# Antibody substitutions against a Pseudomonas thioredoxin family protein

The target is a Pseudomonas thioredoxin family protein: MPIRDVSEAEFNRAMHLLGMPALLYVWAPWCAPCRLFSPIYQQTVTPFPGVAAFRINAASAPQIQTALNLATVPAVLAFNRDGKETGRFIGLKNGQQLHEWVLAHLTTPAPPSPR

The starting antibody Fv, numbered sequentially along each chain: VH: QVQLQQSDAELVKPGASVKISCKASGYNYVFTRLHWVKQKPEQGLEWIGYIMFFFGDTKYNEKFKGKATLTADKSSSTAYMQLNSLTSEDSAVYFCKMGTYEYWGQGTTLTVSS VL: DIVMTQSQKFMSTSLGNRVSVTCKASQNIRNYLAWFQQKPGQSPKTLIYSANTRASGVPDRFTGSGSGTDFTLTINNVQSEDLAEYFCQQYSSLQWTFGGGTKLEIK

In silico complex, binder last:
């Protein structure tokens, strides 16, 4: 699934109409770790089926930061099809760590394990 | 743990309006939909619509457009359903519900009697 | 609208028996189906979601099966506290619809 860059209003509208699990990556222009993580999020999350993937600039999302009690970036939040948050992390993950985290938090059946 | 506390039973006259409340406590589901469901013994359960607390976005079953108006106050975590132009067909138990299948309120009985 | 049909409105059984409640969708809803138990004067209680996943605290004598259009709630070893109405809900879309319900009586 392609990752959508969203404003605060666009994310709200997407979640309002969405009937599937979602991921939200929260970043900021002043966030040096976000420069390392942004390509990891893009590469790791794009291949996941059955999930809507978003990213939002915290510098222009004050209501979402308050509502979600976000103090630090980078952060990734997972939501189920009802819009309930099922998990979050703050800071960096490598691609494998992020992949395993996504599988664990989206209530999507895990792909078959490699042997 | 989520609790959904609904307002007390109402006895009202035809043609009036009523406003039923549902207070969510325990966990604030900012992007979770709070749904309303009507239950009559002879007609079963009907979905009325939902509201999302963050910006107050709503969706209605077409059958209830004009009958029901959903609002919310996110600061108090309270959702409201106003029912207009009441008739005896509106006499029912009304539930609020959070999550697709997780939490039901205790129900609010509405009796419309002349 | 997706019509949910429970063809049996009433069922009667004896303690310890196995009973099956059926629910049929007018179109393919994959596994987006939940089962509820409702006792008189109470709110519905979730038994099964995702067609076959038991909700927390639900005894394992309740099992759900089926996908697509045909779904079954099976109650093994029926107990006296299982006297209730059972109904299904589809949630394949945000416009939910419910089955008409099946009242279980125990002889």
């Amino acid at each position: 699934m392609p990752i959508r860059d969203v404003s605060e209003a666009e994310f709200n509208r997407a979640m309002h109409l969405l009937g599937m699990p979602a991921l939200l990556y929260v970043w900021a222009p002043w966030c040096a770790p976000c420069r390392l993580f942004s390509p990891i999020y893009q590469q790791t999350v794009t291949p996941f089926p059955g999930v809507a993937a978003f990213r939002i600039n915290a510098a222009s999302a004050p209501q979402i930061q308050t509502a979600l009690n976000l103090a630090t970036v980078p952060a990734v939040l997972a939501f189920n099809r009802d819009g309930k948050e099922t998990g979050r992390f703050i800071g960096l993950k490598n691609g494998q760590q992020l992949h395993e985290w996504v599988l664990a938090h989206l209530t999507t059946p895990a792909p078959p394990s490699p042997r | 743990q989520v609790q959904l506390q609904q307002s007390d039973a109402e006895l009202v006259k035809p043609g009036a309006s009523v406003k039923i409340s549902c207070k969510a406590s325990g966990y604030n589901y900012v992007f979770t939909r709070l749904h309303w469901v009507k239950q009559k013994p002879e007609q079963g359960l009907e979905w009325i619509g939902y509201i999302m607390f963050f910006f107050g976005d709503t969706k209605y079953n077409e059958k209830f457009k004009g009958k029901a108006t959903l609002t919310a106050d996110k600061s108090s975590s309270t959702a409201y359903m106003q029912l207009n132009s009441l008739t005896s067909e509106d006499s029912a138990v009304y539930f609020c519900k959070m999550g697709t299948y997780e939490y039901w309120g205790q129900g609010t009985t509405l009796t419309v009697s002349s | 609208d997706i019509v949910m049909t429970q063809s049996q409105k009433f069922m009667s059984t004896s303690l310890g028996n196995r009973v099956s409640v059926t629910c049929k969708a007018s179109q393919n809803i994959r596994n987006y189906l939940a089962w509820f138990q409702q006792k008189p004067g109470q709110s519905p209680k979730t038994l099964i979601y995702s067609a076959n996943t038991r909700a927390s605290g639900v005894p394992d004598r309740f099992t759900g099966s089926g996908s697509g259009t045909d779904f079954t709630l099976t109650i093994n070893n029926v107990q006296s506290e299982d006297l209730a109405e059972y109904f299904c809900q589809q949630y394949s879309s945000l416009q939910w619809t419910f089955g008409g319900g099946t009242k279980l009586e125990i002889k």

All structures and binding outcomes here are computed, not measured.

## Lysine in place of heavy-chain Phe31

Phe31 in CDR-H1 rests against target Phe11, Met15, Ile64, Leu68 and Phe79. How does lysine fare here?

Result: Predicted binding is sharply reduced, with no reliable placement on the target. This hydrophobic patch probably cannot accommodate a charge.

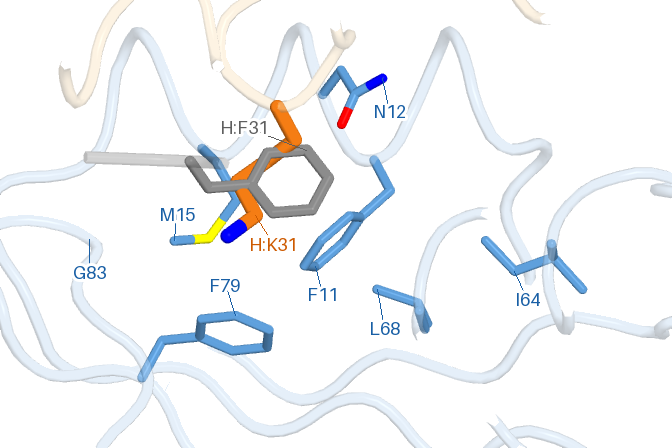
Heavy-chain position 31 near target Phe11, Met15 and Phe79, with the old phenylalanine gray, the new lysine orange and target residues blue. Throughout, dashed lines are the polar contacts of just the one model drawn; the description keeps to bonds found in a majority of the models.

## Threonine in place of heavy-chain Arg33, asparagine in place of Gly99

Arg33 hydrogen-bonds to the target backbone at Met15, His16, Leu18 and Arg81, while Gly99 grazes target Asp82. What do both substitutions together do?

Result: The predicted loss is large, and the binding arrangement becomes uncertain. Lost arginine bonds or crowding at position 99 could each be responsible.

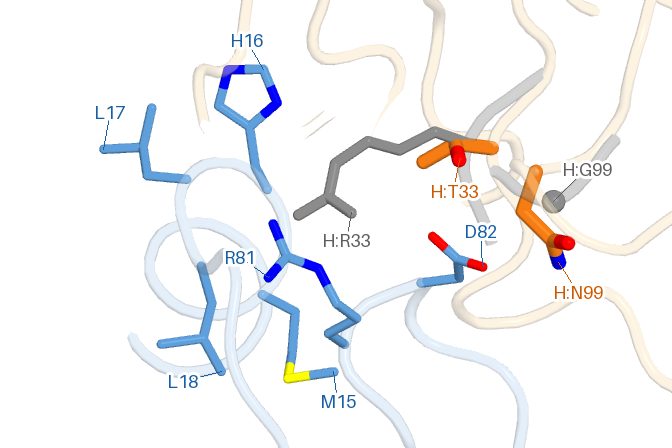
Heavy-chain Thr33 and Asn99, overlaid on the earlier pose, near target His16, Arg81 and Asp82.

## Glutamate in place of light-chain Ser92

Ser92 in CDR-L3 only brushes target Arg81. What does an acidic residue change?

Result: Predicted binding is improved, and this mutant becomes the incumbent, the design to beat. Glu92 hydrogen-bonds to Arg81 through its own backbone. Its charge may also offset light-chain Arg30, now close to that target arginine.

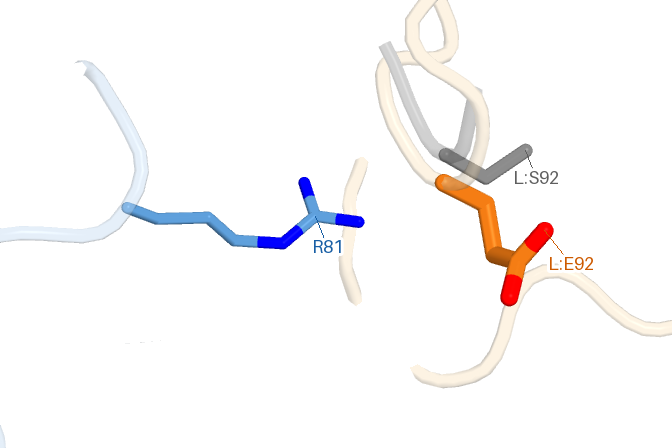
Light-chain Glu92 beside target Arg81.

## Tryptophan in place of heavy-chain Tyr50, threonine in place of Met52

In CDR-H2, Tyr50 contacts target His16 and hydrogen-bonds to its backbone, while Met52 touches target Met15 and His16. How does this pair compare?

Result: The modelled interaction gets weaker. Trp50 still meets His16 but lacks the bond, Thr52 makes no lasting contact, and heavy-chain Arg33 loses its bond to His16. Either substitution could be loosening this grip.

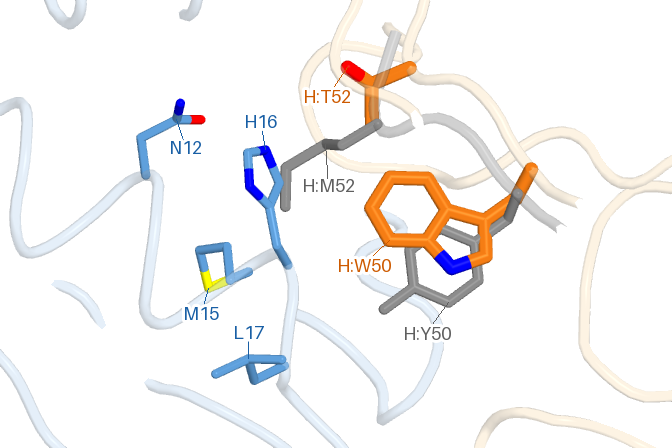
Heavy-chain Trp50 and Thr52 near target Met15 and His16.

## Serine in place of light-chain Asn52

Asn52 in CDR-L2 has no consistent target contact. Does serine make a difference?

Result: Predicted binding is essentially unchanged, and the incumbent stays. Serine is likewise clear of the target.

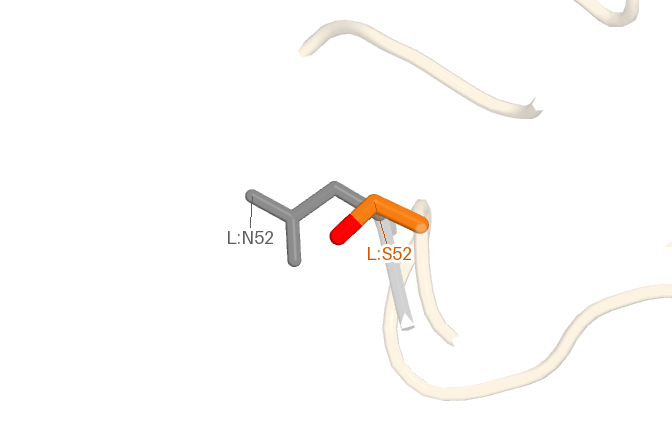
Light-chain Ser52, with no target residue near enough to show.

## Phenylalanine in place of light-chain Leu94

Leu94 in CDR-L3 lies against target Leu17. What follows from an aromatic ring here?

Result: The substitution is expected to hurt. Phe94 only skims target Leu17 and Leu18, and heavy-chain Tyr50 loses its bond to His16. The rigid ring may fit this loop less well.

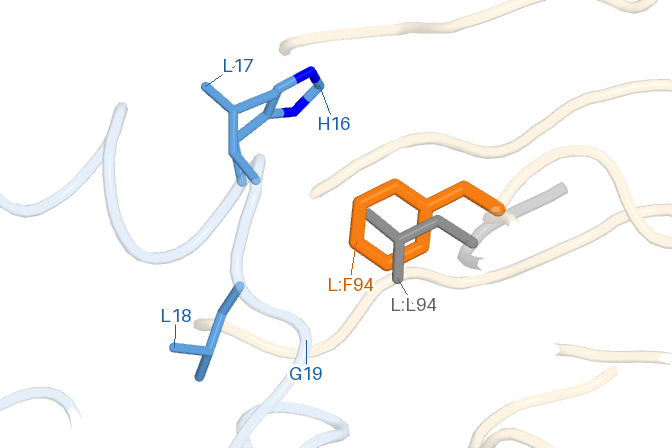
Light-chain Phe94 near target Leu17 and Leu18.

## Glutamate in place of heavy-chain Tyr50

Tyr50 offers target His16 both a ring and a backbone hydrogen bond. How does glutamate compare?

Result: The predicted effect is strongly negative, leaving no dependable complex. Glutamate removes the ring and, unlike tyrosine, normally cannot donate a hydrogen bond, which may explain the loss.

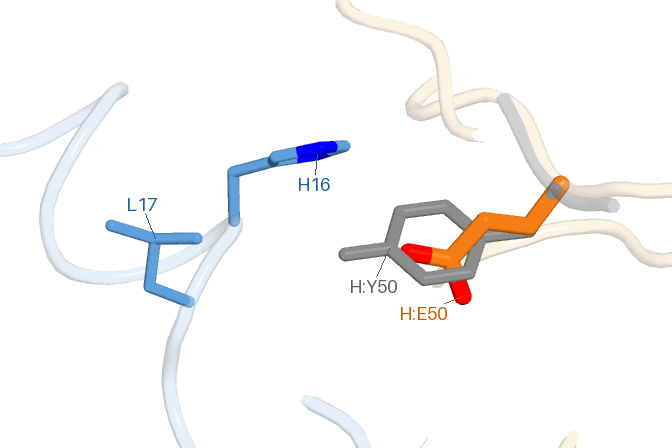
Heavy-chain Glu50 near target His16 and Leu17.

## Histidine in place of heavy-chain Phe55, tyrosine in place of Thr100

Phe55 touches target Asn12, and Thr100 in CDR-H3 hydrogen-bonds to target Asp82 through both backbone and side chain. What happens when both change?

Result: The modelled interaction gets much weaker, with no trustworthy pose. Bulky tyrosine may disrupt the Asp82 bonds, but its effect cannot be separated from histidine's.

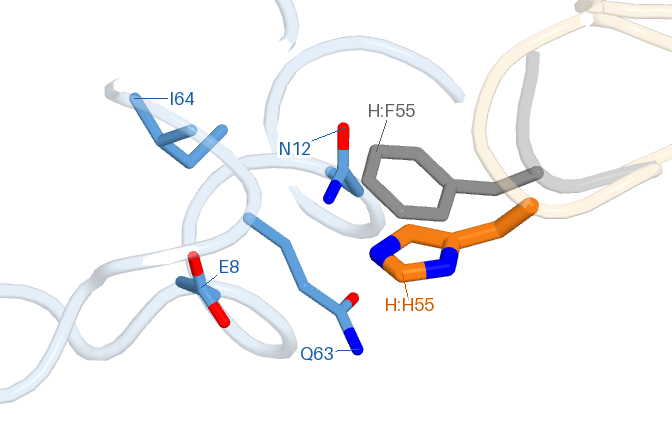
Heavy-chain His55 near target Asn12, Gln63 and Ile64.

## Methionine in place of heavy-chain Tyr103

Tyr103 in CDR-H3 makes glancing contact with target Lys84 and Pro112. What does a flexible side chain do?

Result: A predicted gain makes this mutant the incumbent. Met103 settles against target Pro112 and Pro114, plausibly suiting their nonpolar rings. Heavy-chain Tyr101 gains contact with target Asn80 and a backbone bond to Asp82, though some CDR-H1 packing is lost.

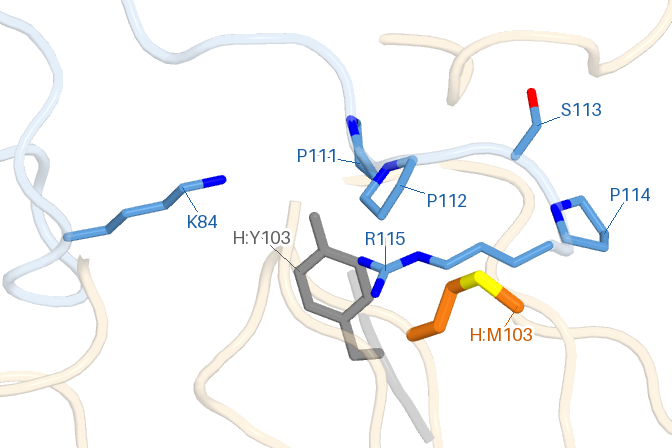
Heavy-chain Met103 near target Lys84, Pro112 and Pro114.

## Threonine in place of heavy-chain Phe31

Phe31 now contacts target Phe11, Met15 and Leu68. How does a small, polar residue perform?

Result: Predicted binding is reduced. Thr31 touches Phe11, Met15 and Phe79 and hydrogen-bonds to the target's Gly83 backbone, but misses Leu68. As with lysine, the patch seems to prefer a large hydrophobic group.

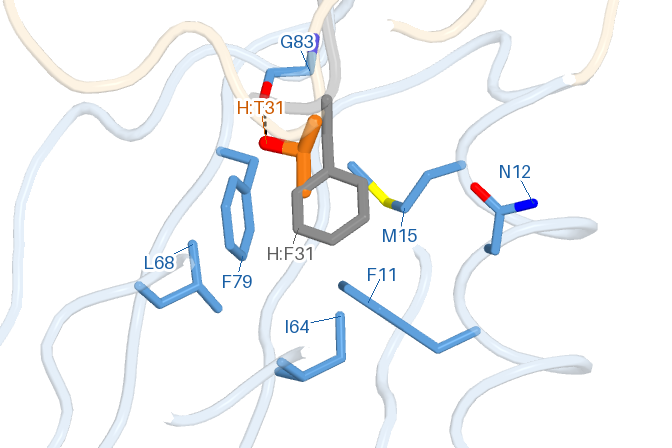
Heavy-chain Thr31 near target Phe11, Met15, Phe79 and Gly83.

## Tyrosines in place of heavy-chain Thr32 and Phe54

Thr32 lies along target Asp82, Gly83 and Lys84, while Phe54 touches target Asn12, Gln63, Ile64 and Ala67. What is the combined effect?

Result: The pair is expected to help and joins the incumbent. Tyr32 keeps those loop contacts and adds a backbone-to-backbone hydrogen bond with Gly83, whereas Tyr54 retains only Ala67. Heavy-chain Phe31 regains Phe79. Better seating of CDR-H1 is plausible, but neither substitution is tested alone.

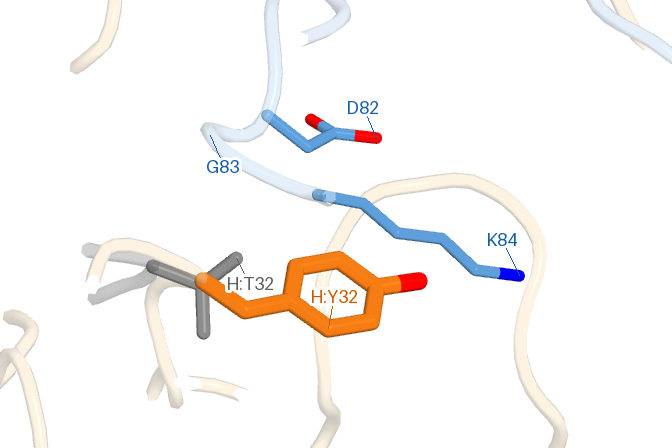
Heavy-chain Tyr32 beside target Asp82, Gly83 and Lys84.

## Proline in place of heavy-chain Tyr32

Tyr32 follows the target's Asp82 to Lys84 loop, pairing backbones with Gly83. Where does proline leave binding?

Result: There is a large predicted loss and no convincing pose. Unlike threonine or tyrosine, proline lacks a backbone NH and restricts the chain, probably spoiling the fit.

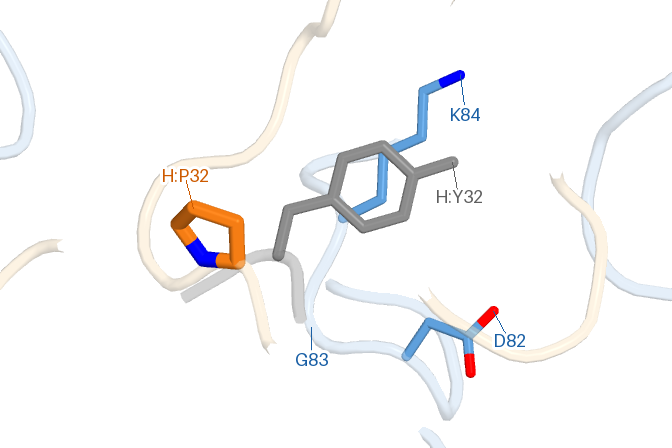
Heavy-chain Pro32 near target Asp82, Gly83 and Lys84.

## Threonine in place of light-chain Ser50

Ser50 in CDR-L2 just reaches target Pro109. Does an extra methyl group matter?

Result: The predicted effect is about neutral, so serine stays. Thr50 has no persistent target contact, suggesting a peripheral position.

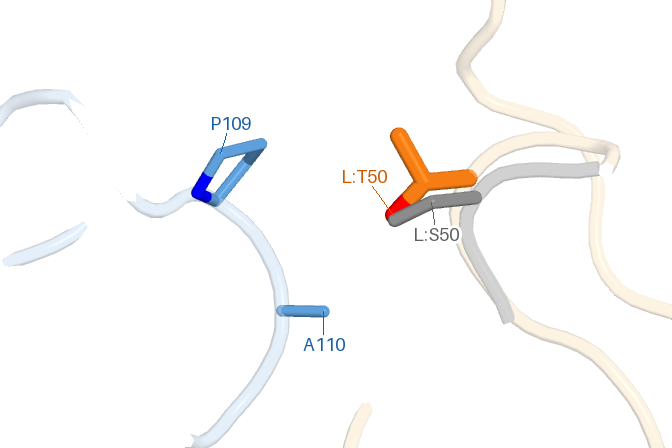
Light-chain Thr50 near target Pro109 and Ala110.

## Methionine in place of heavy-chain Gly99

Gly99 in CDR-H3 lightly touches target Asp82. What does adding a side chain do?

Result: Predicted binding is greatly reduced, and the complex cannot be placed reliably. Consistent with the earlier asparagine mutant, this position may need glycine's small size or backbone freedom.

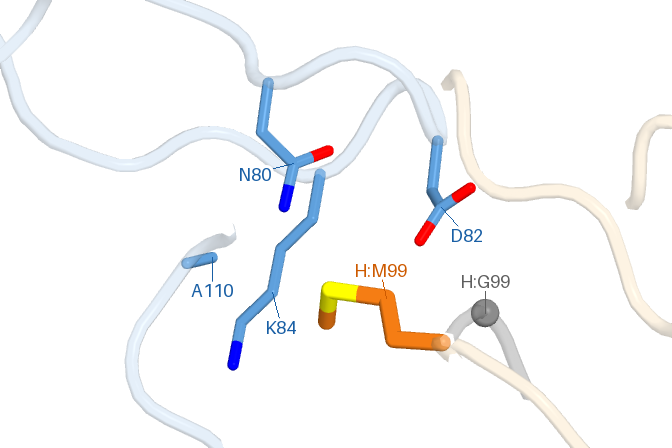
Heavy-chain Met99 near target Asn80, Asp82 and Lys84.

## Asparagine in place of heavy-chain Asp57

Asp57 in CDR-H2 sits against target His16. What comes of removing its charge?

Result: The modelled interaction is about as strong, and the incumbent stands. Asn57 keeps His16 and hydrogen-bonds to target Asn12, while heavy-chain Phe31 loses contact with Asn12. The charge appears dispensable.

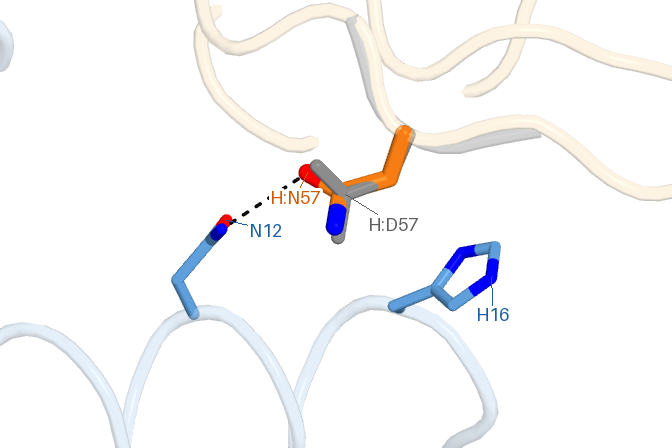
Heavy-chain Asn57 near target Asn12 and His16.

## Glutamate in place of heavy-chain Asn28

Asn28 in CDR-H1 skirts target Ala67, Leu68, Glu85 and Arg88. How does a negative charge fare?

Result: The substitution is expected to hurt badly, leaving the pose unresolved. Repulsion from Glu85 is possible, but such faint contacts do not explain so large a loss.

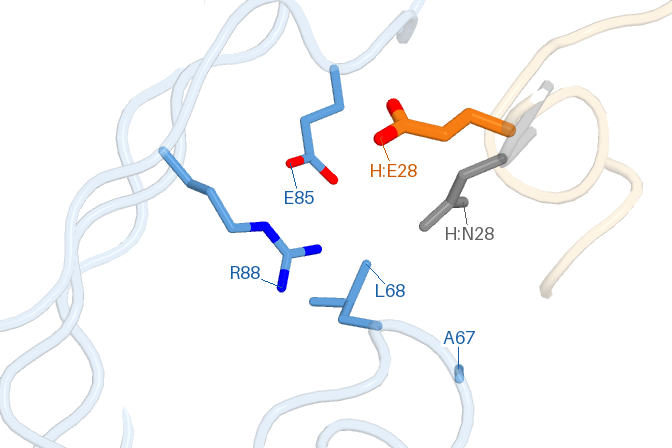
Heavy-chain Glu28, overlaid on the earlier pose, near target Leu68, Glu85 and Arg88.

## Asparagine in place of heavy-chain Tyr101

Tyr101 in CDR-H3 leans on target Ala110. What happens without its ring?

Result: Predicted binding is much the same, and tyrosine is kept. Asn101 makes no stable target contact, so the Ala110 packing probably contributes little.

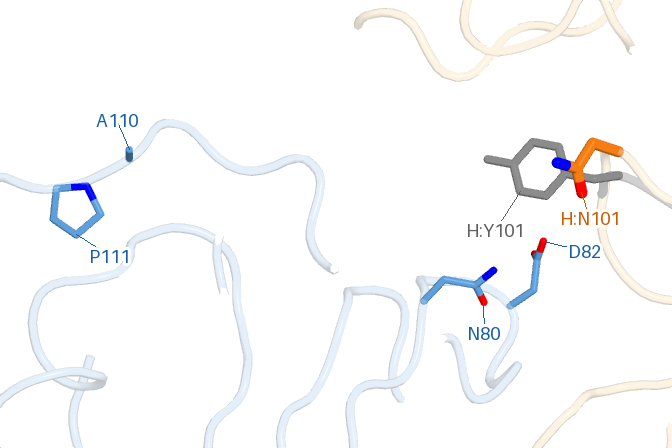
Heavy-chain Asn101 near target Asp82 and Ala110.

## The best design

The last incumbent carries light-chain Glu92 and heavy-chain Tyr32, Tyr54 and Met103. Its predicted binding is greatly improved over the start, with a confidently modelled interface.

Its sequence: VH: QVQLQQSDAELVKPGASVKISCKASGYNYVFYRLHWVKQKPEQGLEWIGYIMFYFGDTKYNEKFKGKATLTADKSSSTAYMQLNSLTSEDSAVYFCKMGTYEMWGQGTTLTVSS VL: DIVMTQSQKFMSTSLGNRVSVTCKASQNIRNYLAWFQQKPGQSPKTLIYSANTRASGVPDRFTGSGSGTDFTLTINNVQSEDLAEYFCQQYESLQWTFGGGTKLEIK

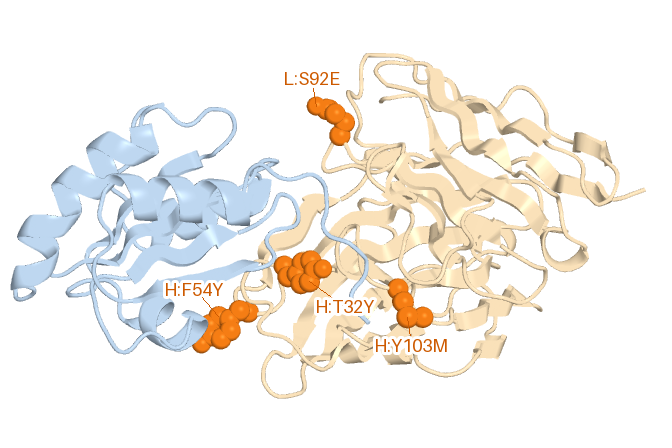
The final complex, with the target pale blue, the binder pale orange and the substituted side chains as orange spheres.

## What this target wants

The predictions favor a large hydrophobic residue at heavy-chain 31, where phenylalanine meets target Phe11, Met15 and Phe79. Around target Met15 to Leu17, they favor heavy-chain Tyr50 for its ring and hydroxyl, with nonpolar packing from heavy-chain Met52 and light-chain Leu94.

The target's Arg81 to Lys84 loop is held largely by hydrogen bonds, from heavy-chain Tyr32, Arg33 and Thr100 and light-chain Tyr91 and Glu92. Arg33 also bonds to the target backbone at Met15, His16 and Leu18, linking the two regions. Methionine is favored at heavy-chain 103, though its proline contacts do not persist in the final model. The evidence for heavy-chain Arg33, Met52, Tyr54, Phe55 and Thr100 comes only from contacts and paired substitutions.

The predictions argue against lysine or threonine at heavy-chain 31, proline at 32, glutamate at 28 or 50, added bulk at 99, and phenylalanine at light-chain 94. Light-chain 50 and 52 and heavy-chain 57 and 101 tolerate the small polar replacements tried, without predicted benefit.